# Nanobody design against ribosomal protein L11 methyltransferase

The target is the 50S ribosomal protein L11 methyltransferase of a Chloroflexota bacterium, possibly a single domain of it. The site is a group of loops bearing aromatic and charged side chains. All structures and binding outcomes here are computed predictions, with no affinity measurements behind them.

Target sequence: MKIDLYIARGDAIAEDALTVIAEGASSAGLDDAAIETIEVASDDEARALRCLGSPTIRVEGLDIEYGEREPPETTSGDRYYSTPEGWRRLPTAGMVAFAIRETRARLGGGS

Starting nanobody: QVQLVESGGGLVQAGGSLRLSCTASGRTFSIYEMAWFRQAPGKEREFLATVNWIDGGTYYMDSVKGRFTISRDKGKNTVYLQMDSLKPEDTAVYYCTARTLATAFPLYWGQGTQVTVSS

Predicted structure:
């Protein structure tokens, strides 16, 4: 299962984002996650990569917050997640775990 | 274009109350959610509370839950932050922001209003 992390060049939150992804993957029982970090250096690159802001996290190509219904606007600037604790620069580990479980069900043909 | 203008900041003693207002103008039909942030000197900007513009649903940070209340008046294109039981730690510039369904980030920001809570 492939997880893509889009992170702005120089964004200090990158290590924390990797930690949240690892925690969510562990919680979902995923031992074979392939995590790729993709640096976004400009708004032009954000548009080309469909980066919704830093950090953007996709599981098998689907955004963990929006799935297939991504907002159309992109940025290399800061993204905020709607979490149970309000707007945060990071998703919760639970949001990551949920996205992984949903993707597993989808790839398993609805199990 | 949406312009946001905050008001209602000022100096208040600890234990006091203030009500902040933020009035939106321009293409306000695109607003989906509005929020309050603050930034104290030397600190990062901090999310406080949000209100969904459509259904009125709210969320609060634990640090302000029970003391601060966000509300909206769609007819006046205005969001409010009622701040009660103020503490010196609440001293900051308070910012209003708005998000549309077009972005995963706050798109519009006000210029901020200063709140100073004296001990």
């Amino acid at each position: 299962m492939k997880i893509d992390l889009y992170i702005a060049r120089g964004d200090a939150i990158a290590e924390d984002a990797l930690t949240v992804i690892a925690e969510g993957a562990s919680s979902a029982g995923l031992d074979d996650a392939a995590i790729e970090t993709i640096e976004v250096a400009s708004d032009d690159e954000a548009r080309a990569l469909r980066c919704l802001g830093s950090p953007t996290i996709r599981v098998e190509g689907l955004d963990i917050e929006y799935g297939e219904r991504e907002p159309p606007e992109t940025t290399s600037g800061d993204r905020y997640y709607s979490t149970p604790e309000g707007w945060r620069r990071l998703p919760t580990a639970g949001m990551v775990a949920f996205a992984i479980r949903e993707t597993r069900a989808r790839l398993g043909g609805g199990s | 274009q949406v312009q946001l203008v905050e008001s209602g900041g000022g100096l208040v003693q600890a234990g006091g109350s203030l009500r902040l207002s933020c009035t939106a103008s321009g293409r306000t039909f695109s607003i989906y959610e509005m929020a309050w942030f603050r930034q104290a000197p030397g600190k990062e900007r901090e999310f406080l509370a949000t209100v969904n513009w459509i259904d009125g649903g709210t969320y609060y940070m634990d640090s302000v839950k029970g003391r601060f209340t966000i509300s909206r008046d769609k007819g006046k294109n205005t969001v409010y932050l009622q701040m009660d039981s103020l503490k010196p730690e609440d001293t900051a510039v308070y910012y209003c922001t708005a998000r549309t369904l077009a972005t995963a980030f706050p798109l519009y920001w006000g210029q901020g209003t200063q709140v100073t809570v004296s001990s």

In the starting design, the nanobody's Glu33, Ala35, Phe37, Phe47, Arg99 and Pro106 gather around target Trp87. Its third complementarity-determining region (CDR3) forms backbone hydrogen bonds from Ala102 to target Glu73 and from Ala104 to target Tyr80. Each candidate makes substitutions in the working design, the best nanobody so far.

## Thr103Leu and Phe105Leu

Thr103Leu with Phe105Leu is predicted to be damaging. In the working design, Thr103 lies against target Glu73 and Phe105 against target Thr75. With leucine at both CDR3 positions, the nanobody cannot be placed reliably, and neither substitution can be blamed alone.

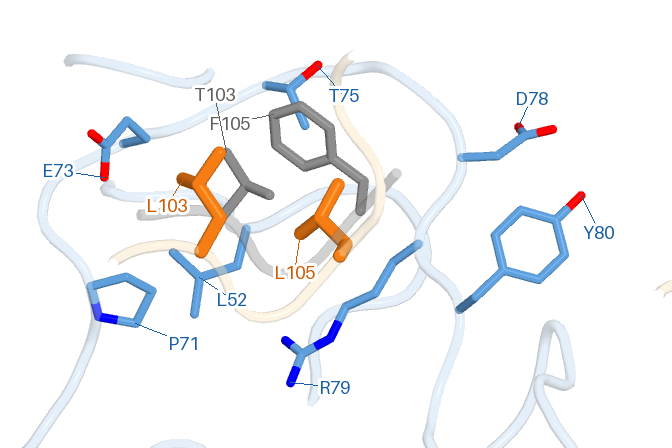
Thr103Leu and Phe105Leu near target Glu73 and Thr75, with old side chains gray, new ones orange and target residues blue. Only one of the repeated predictions is pictured each time, with dashes for its possible hydrogen bonds; the text goes by what most predictions agree on, which may be fewer bonds.

## Leu101Phe, Phe105Ser and Pro106Leu

Together, Leu101Phe, Phe105Ser and Pro106Leu are predicted to be tolerated, without a gain, so the working design stays. Phe101 remains peripheral, Ser105 hydrogen-bonds to the backbone of target Leu52, and Leu106 keeps proline's contacts with target Tyr80 and Trp87. Nanobody Arg99 gains a salt bridge to target Glu65, but Ala104 loses its backbone bond, so gains and losses may cancel.

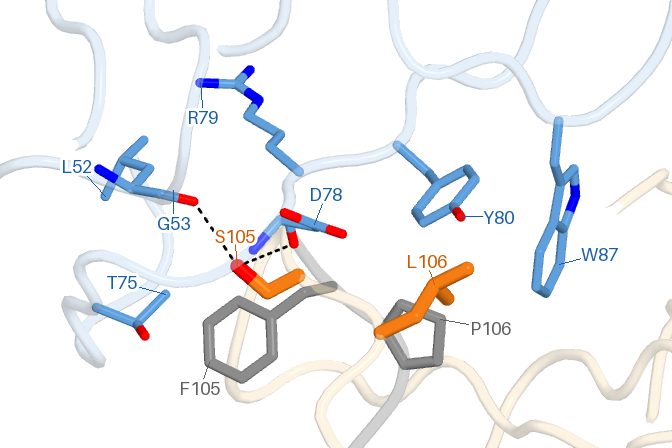
Phe105Ser and Pro106Leu with target Leu52, Tyr80 and Trp87.

## Glu33Arg, Ala35Val and Pro106Arg

With Glu33Arg, Ala35Val and Pro106Arg, the modelled interface deteriorates. All three original residues touch target Trp87, and no dependable arrangement emerges once they change. Added bulk and positive charge around one indole ring may be too much in combination.

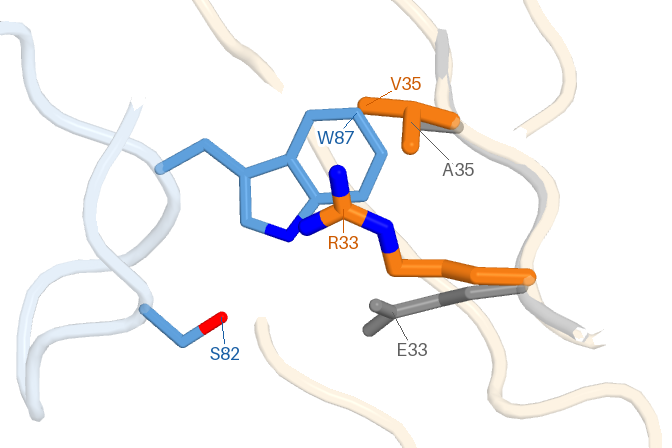
Glu33Arg and Ala35Val overlaid on the working design's pose, beside target Ser82 and Trp87.

## Arg99Ile, Ala102Gly and Ala104Phe

The candidate carrying Arg99Ile, Ala102Gly and Ala104Phe is predicted to bind more weakly, and its placement is uncertain. Nanobody Arg99 normally rests on target Trp87, while Ala104 fits against target Tyr66 and Arg79. A phenyl ring may crowd that spot, and glycine may loosen the backbone that pairs with target Glu73.

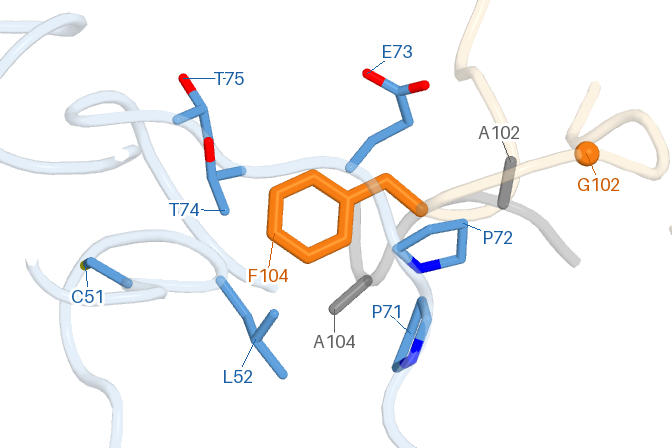
Ala102Gly and Ala104Phe overlaid on the working design's pose, near target Leu52, Pro72 and Glu73.

## Thr50Leu and Arg99Tyr

Combining Thr50Leu and Arg99Tyr is predicted to be damaging. Thr50, in CDR2, only grazes target Trp87, whereas Arg99 lies against it. The candidate yields no trustworthy complex, so crowding of the tryptophan and loss of arginine's charge remain only possible explanations.

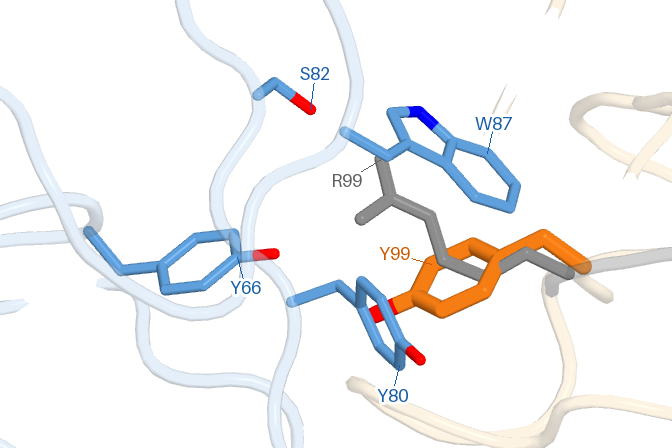
Arg99Tyr superposed on the working design's pose, with target Tyr66, Tyr80 and Trp87.

## Leu101Trp, Ala104Ile and Pro106Ala

After Leu101Trp, Ala104Ile and Pro106Ala, the modelled interface deteriorates, and the new contacts cannot be assigned. Branched isoleucine may fit poorly where Ala104 bonds to target Tyr80, and alanine offers less surface than Pro106 to target Tyr80 and Trp87.

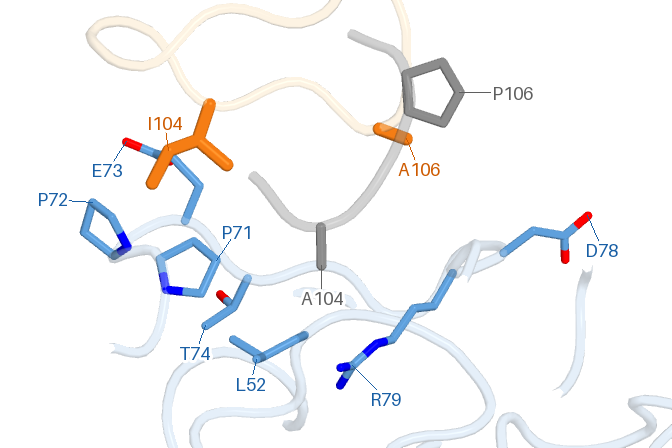
Ala104Ile and Pro106Ala superposed on the working design's pose, near target Leu52, Glu73 and Arg79.

## Met34Ile, Ala102Tyr and Thr103Ser

Met34Ile, Ala102Tyr and Thr103Ser are jointly predicted to be advantageous, and all enter the working design. Tyr102 preserves the contact with target Pro72 and the backbone bond to target Glu73, which Ser103 still touches. Position 34 makes no lasting target contact before or after.

The gains lie elsewhere: Arg99 forms a salt bridge with target Glu65, Ala104 reaches target Leu52, and Phe105 meets target Glu73. This suggests that CDR3 settles differently, though no single substitution can take the credit.

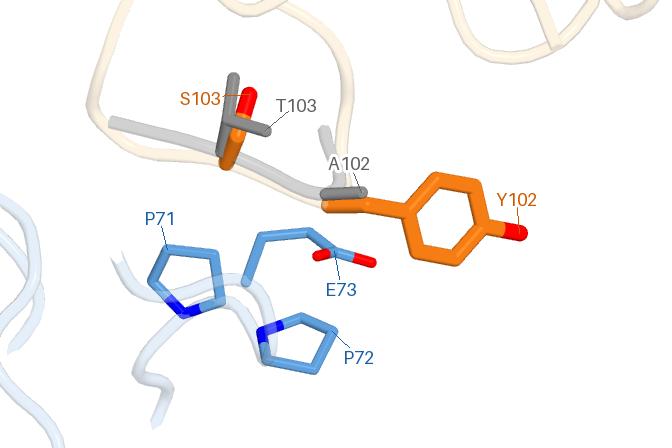
Ala102Tyr and Thr103Ser beside target Pro71, Pro72 and Glu73.

## Arg99Ser and Tyr102Arg

With Arg99Ser and Tyr102Arg, the nanobody is predicted to bind far more weakly and has no well-defined position. Serine is probably too short to replace Arg99, which reaches target Glu65, Tyr66 and Trp87. The aromatic ring at position 102, next to target Pro72, is also gone.

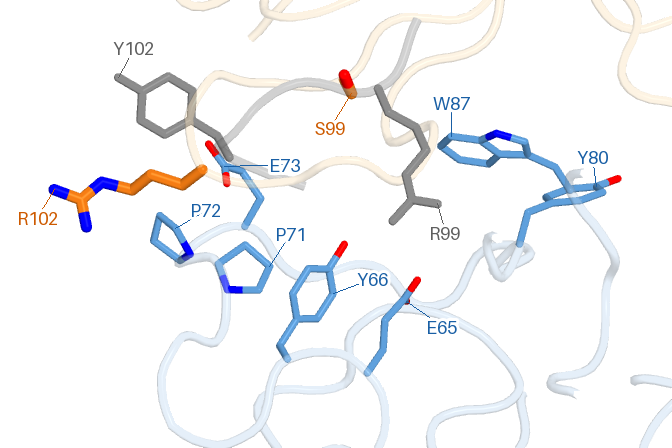
Arg99Ser and Tyr102Arg with target Glu65, Tyr66, Pro72 and Trp87.

## Ala104Gly and Pro106Arg

With Ala104Gly and Pro106Arg, the modelled interface improves, and both are carried forward. Gly104 gives up most of alanine's packing. Arg106 leaves target Tyr80 for the target's Glu73, Thr74 and Thr75, making a salt bridge, a hydrogen bond to the backbone and a packing contact, respectively.

Nanobody Leu107 now covers target Tyr80 and Trp87, and the Phe105 backbone bonds to target Tyr66, although Glu33 loses a hydrogen bond to target Trp87. Adding glycine and removing proline plausibly free the loop to rearrange. Arg106 also appears in an earlier, damaging combination, so the accompanying substitutions seem to matter.

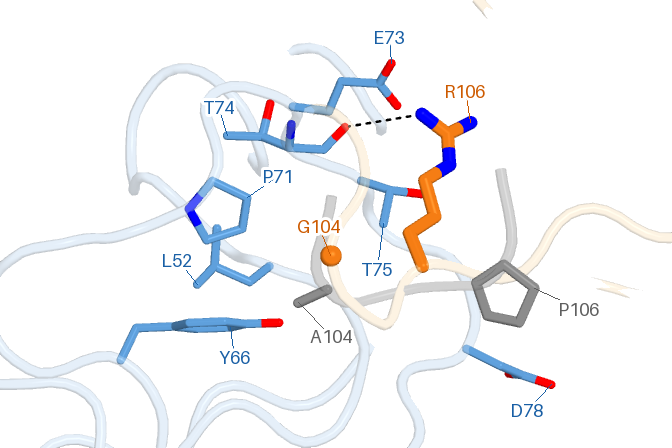
Ala104Gly and Pro106Arg with target Tyr66, Glu73, Thr74 and Thr75.

## Arg99Gln and Phe105Ala

Arg99Gln plus Phe105Ala is predicted to be severely damaging, leaving no reliable complex. In the working design, Phe105 now lies against the target's Tyr80, Tyr81, Ser82 and Trp87, a surface alanine could hardly cover. Neutral glutamine also cannot keep the salt bridge to target Glu65.

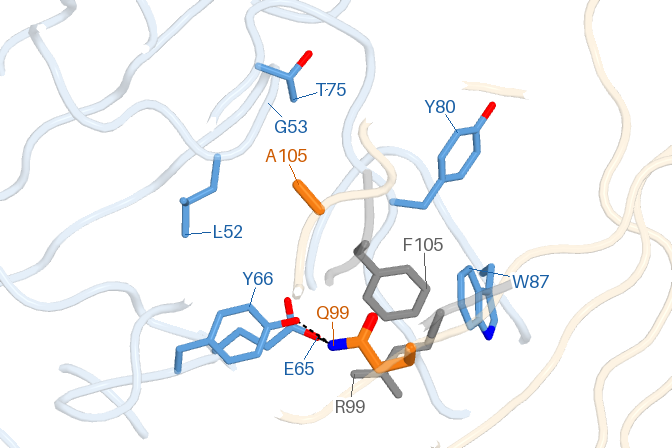
Arg99Gln and Phe105Ala near target Glu65, Tyr80 and Trp87.

## Gly104Val and Leu107Trp

Under Gly104Val and Leu107Trp, the modelled interface deteriorates sharply and its geometry becomes uncertain. Gly104 only brushes target Tyr66 and Pro71, but may allow a turn that valine resists. Tryptophan may also be too large for leucine's place against target Tyr80 and Trp87.

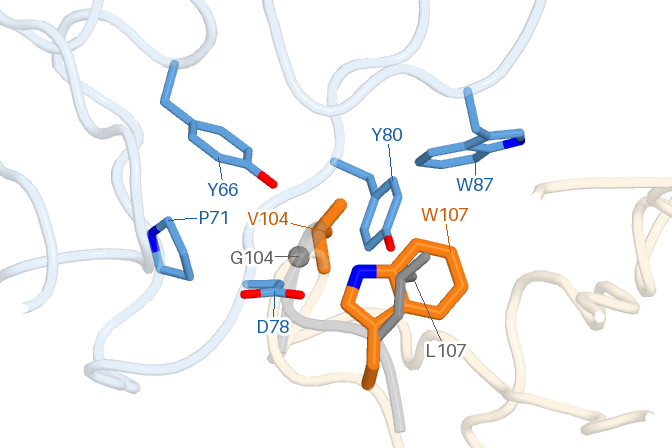
Gly104Val and Leu107Trp with target Tyr66, Tyr80 and Trp87.

## Leu101Tyr and Tyr102Leu

The swap made by Leu101Tyr and Tyr102Leu is predicted to weaken binding. Position 101 stays marginal, while Leu102 loses the close contact with target Pro72 and the backbone bond to target Glu73. Nanobody Ser103 regains contact with that glutamate, but Arg106 loses its salt bridge to it. Tyrosine apparently cannot do the same job from the neighbouring position.

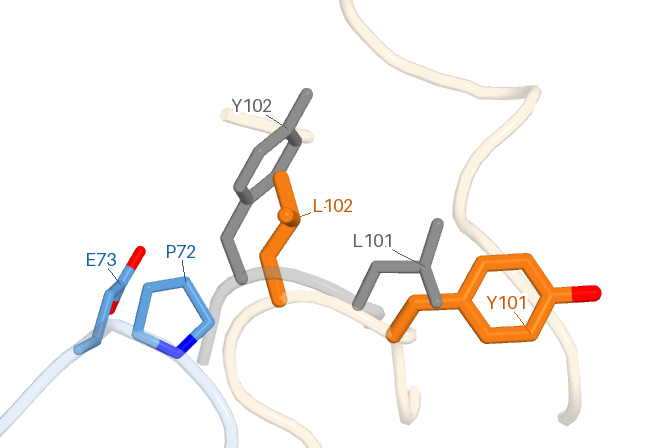
Leu101Tyr and Tyr102Leu beside target Pro72 and Glu73.

## Glu33Gln and Thr50Val

Glu33Gln with Thr50Val is predicted to be highly damaging. Gln33 still touches target Trp87, and Val50 meets it more fully than threonine does, so the contacts do not explain the result. Both substitutions roughly preserve shape, which hints that the lost charge or hydroxyl matters.

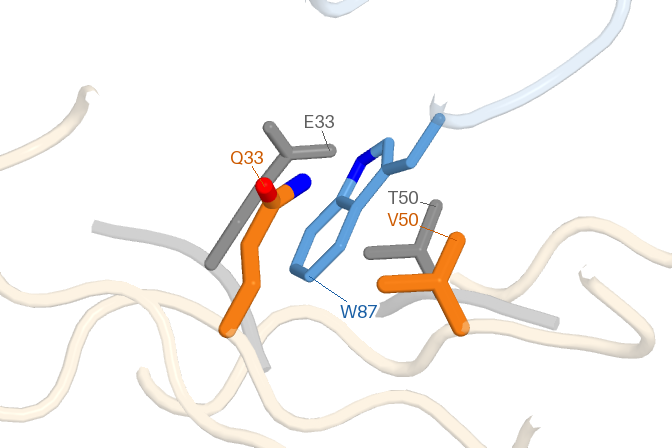
Glu33Gln and Thr50Val around target Trp87.

## Thr97Ile and Phe105Tyr

The Thr97Ile and Phe105Tyr candidate is predicted to bind much more weakly, with no convincing placement. Thr97 sits at the fringe of target Trp87, where isoleucine adds bulk. Tyrosine's hydroxyl may lack room or a polar partner where Phe105 meets the target's aromatic residues.

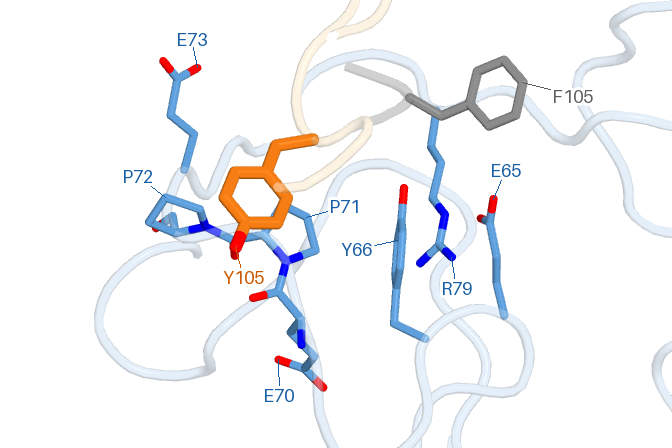
Phe105Tyr overlaid on the working design's pose, near target Glu65, Tyr66 and Arg79.

## Ala98Ile, Leu101Ile and Ser103Gly

Following Ala98Ile, Leu101Ile and Ser103Gly, the modelled interface deteriorates greatly, and no clear binding mode remains. The original residues only skim the target, so lost contacts explain little. A change in the shape or flexibility of CDR3 is a possible cause.

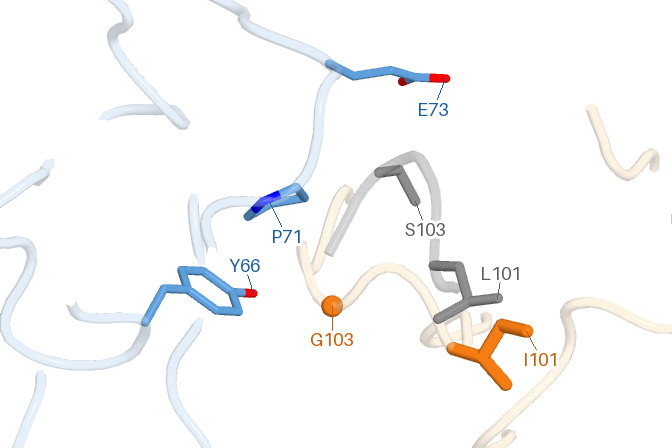
Leu101Ile and Ser103Gly superposed on the working design's pose, with target Tyr66, Pro71 and Glu73.

## Leu101Glu and Phe105Met

With Leu101Glu and Phe105Met, the nanobody is predicted to bind far more tightly, and both are kept. Met105 retains phenylalanine's packing partners and the bonds from its backbone to target Tyr66 and Tyr80. Glu101 stays at the edge of target Pro71 and Pro72, and Arg99 loses its salt bridge to target Glu65.

These contacts do not account for the gain. Flexible methionine may fit more comfortably, or glutamate may suit a peripheral position better than leucine.

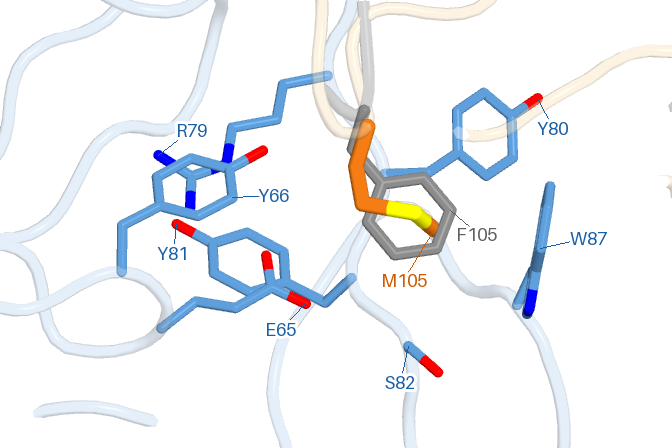
Phe105Met among target Tyr66, Tyr80, Tyr81, Ser82 and Trp87.

## The final design and what the target favors

The last candidate is the best overall, with a confidently modelled interface and much tighter predicted binding than the start. It carries Met34Ile, Leu101Glu, Ala102Tyr, Thr103Ser, Ala104Gly, Phe105Met and Pro106Arg.

Final nanobody: QVQLVESGGGLVQAGGSLRLSCTASGRTFSIYEIAWFRQAPGKEREFLATVNWIDGGTYYMDSVKGRFTISRDKGKNTVYLQMDSLKPEDTAVYYCTARTEYSGMRLYWGQGTQVTVSS

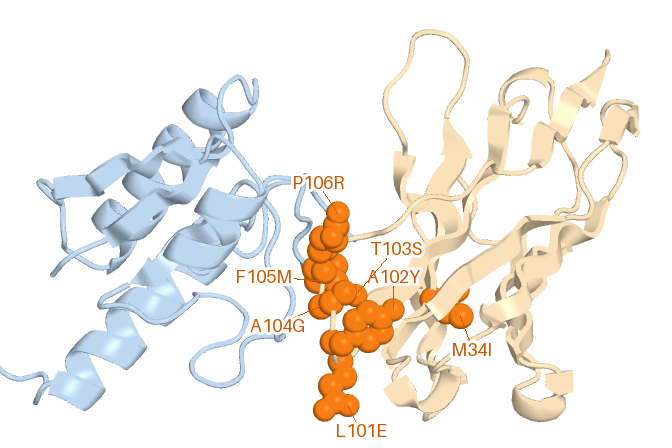
The final complex, with the target pale blue, the nanobody pale orange and side chains that differ from the start as orange spheres.

The predictions favor a binder that surrounds target Trp87 and Tyr80 with aromatic and aliphatic side chains: Phe37, Phe47 and Trp109 from the framework, and Met105 and Leu107 from CDR3. Nearby, they favor keeping the nanobody's acidic Glu33, small Ala35, polar Thr50 and long Arg99. Every candidate replacing Arg99 fares worse, always alongside other substitutions, yet its salt bridge appears dispensable.

Along the target loop from Pro71 to Thr75, the models prefer a nanobody with aromatic Tyr102, small Ser103, flexible Gly104 and long, basic Arg106, with Glu101 at the margin. Backbone hydrogen bonds tie Tyr102 to target Glu73 and Met105 to target Tyr80. Nanobody Tyr59 and Tyr108 add hydrogen bonds to the target's Pro84 backbone and Glu73, respectively.

The predictions disfavor combinations that put bulk at nanobody positions 104 or 107, remove the ring at 102, or reduce polarity at 33 and 50. Because no substitution is tested alone, these preferences are best read as applying to sets of residues.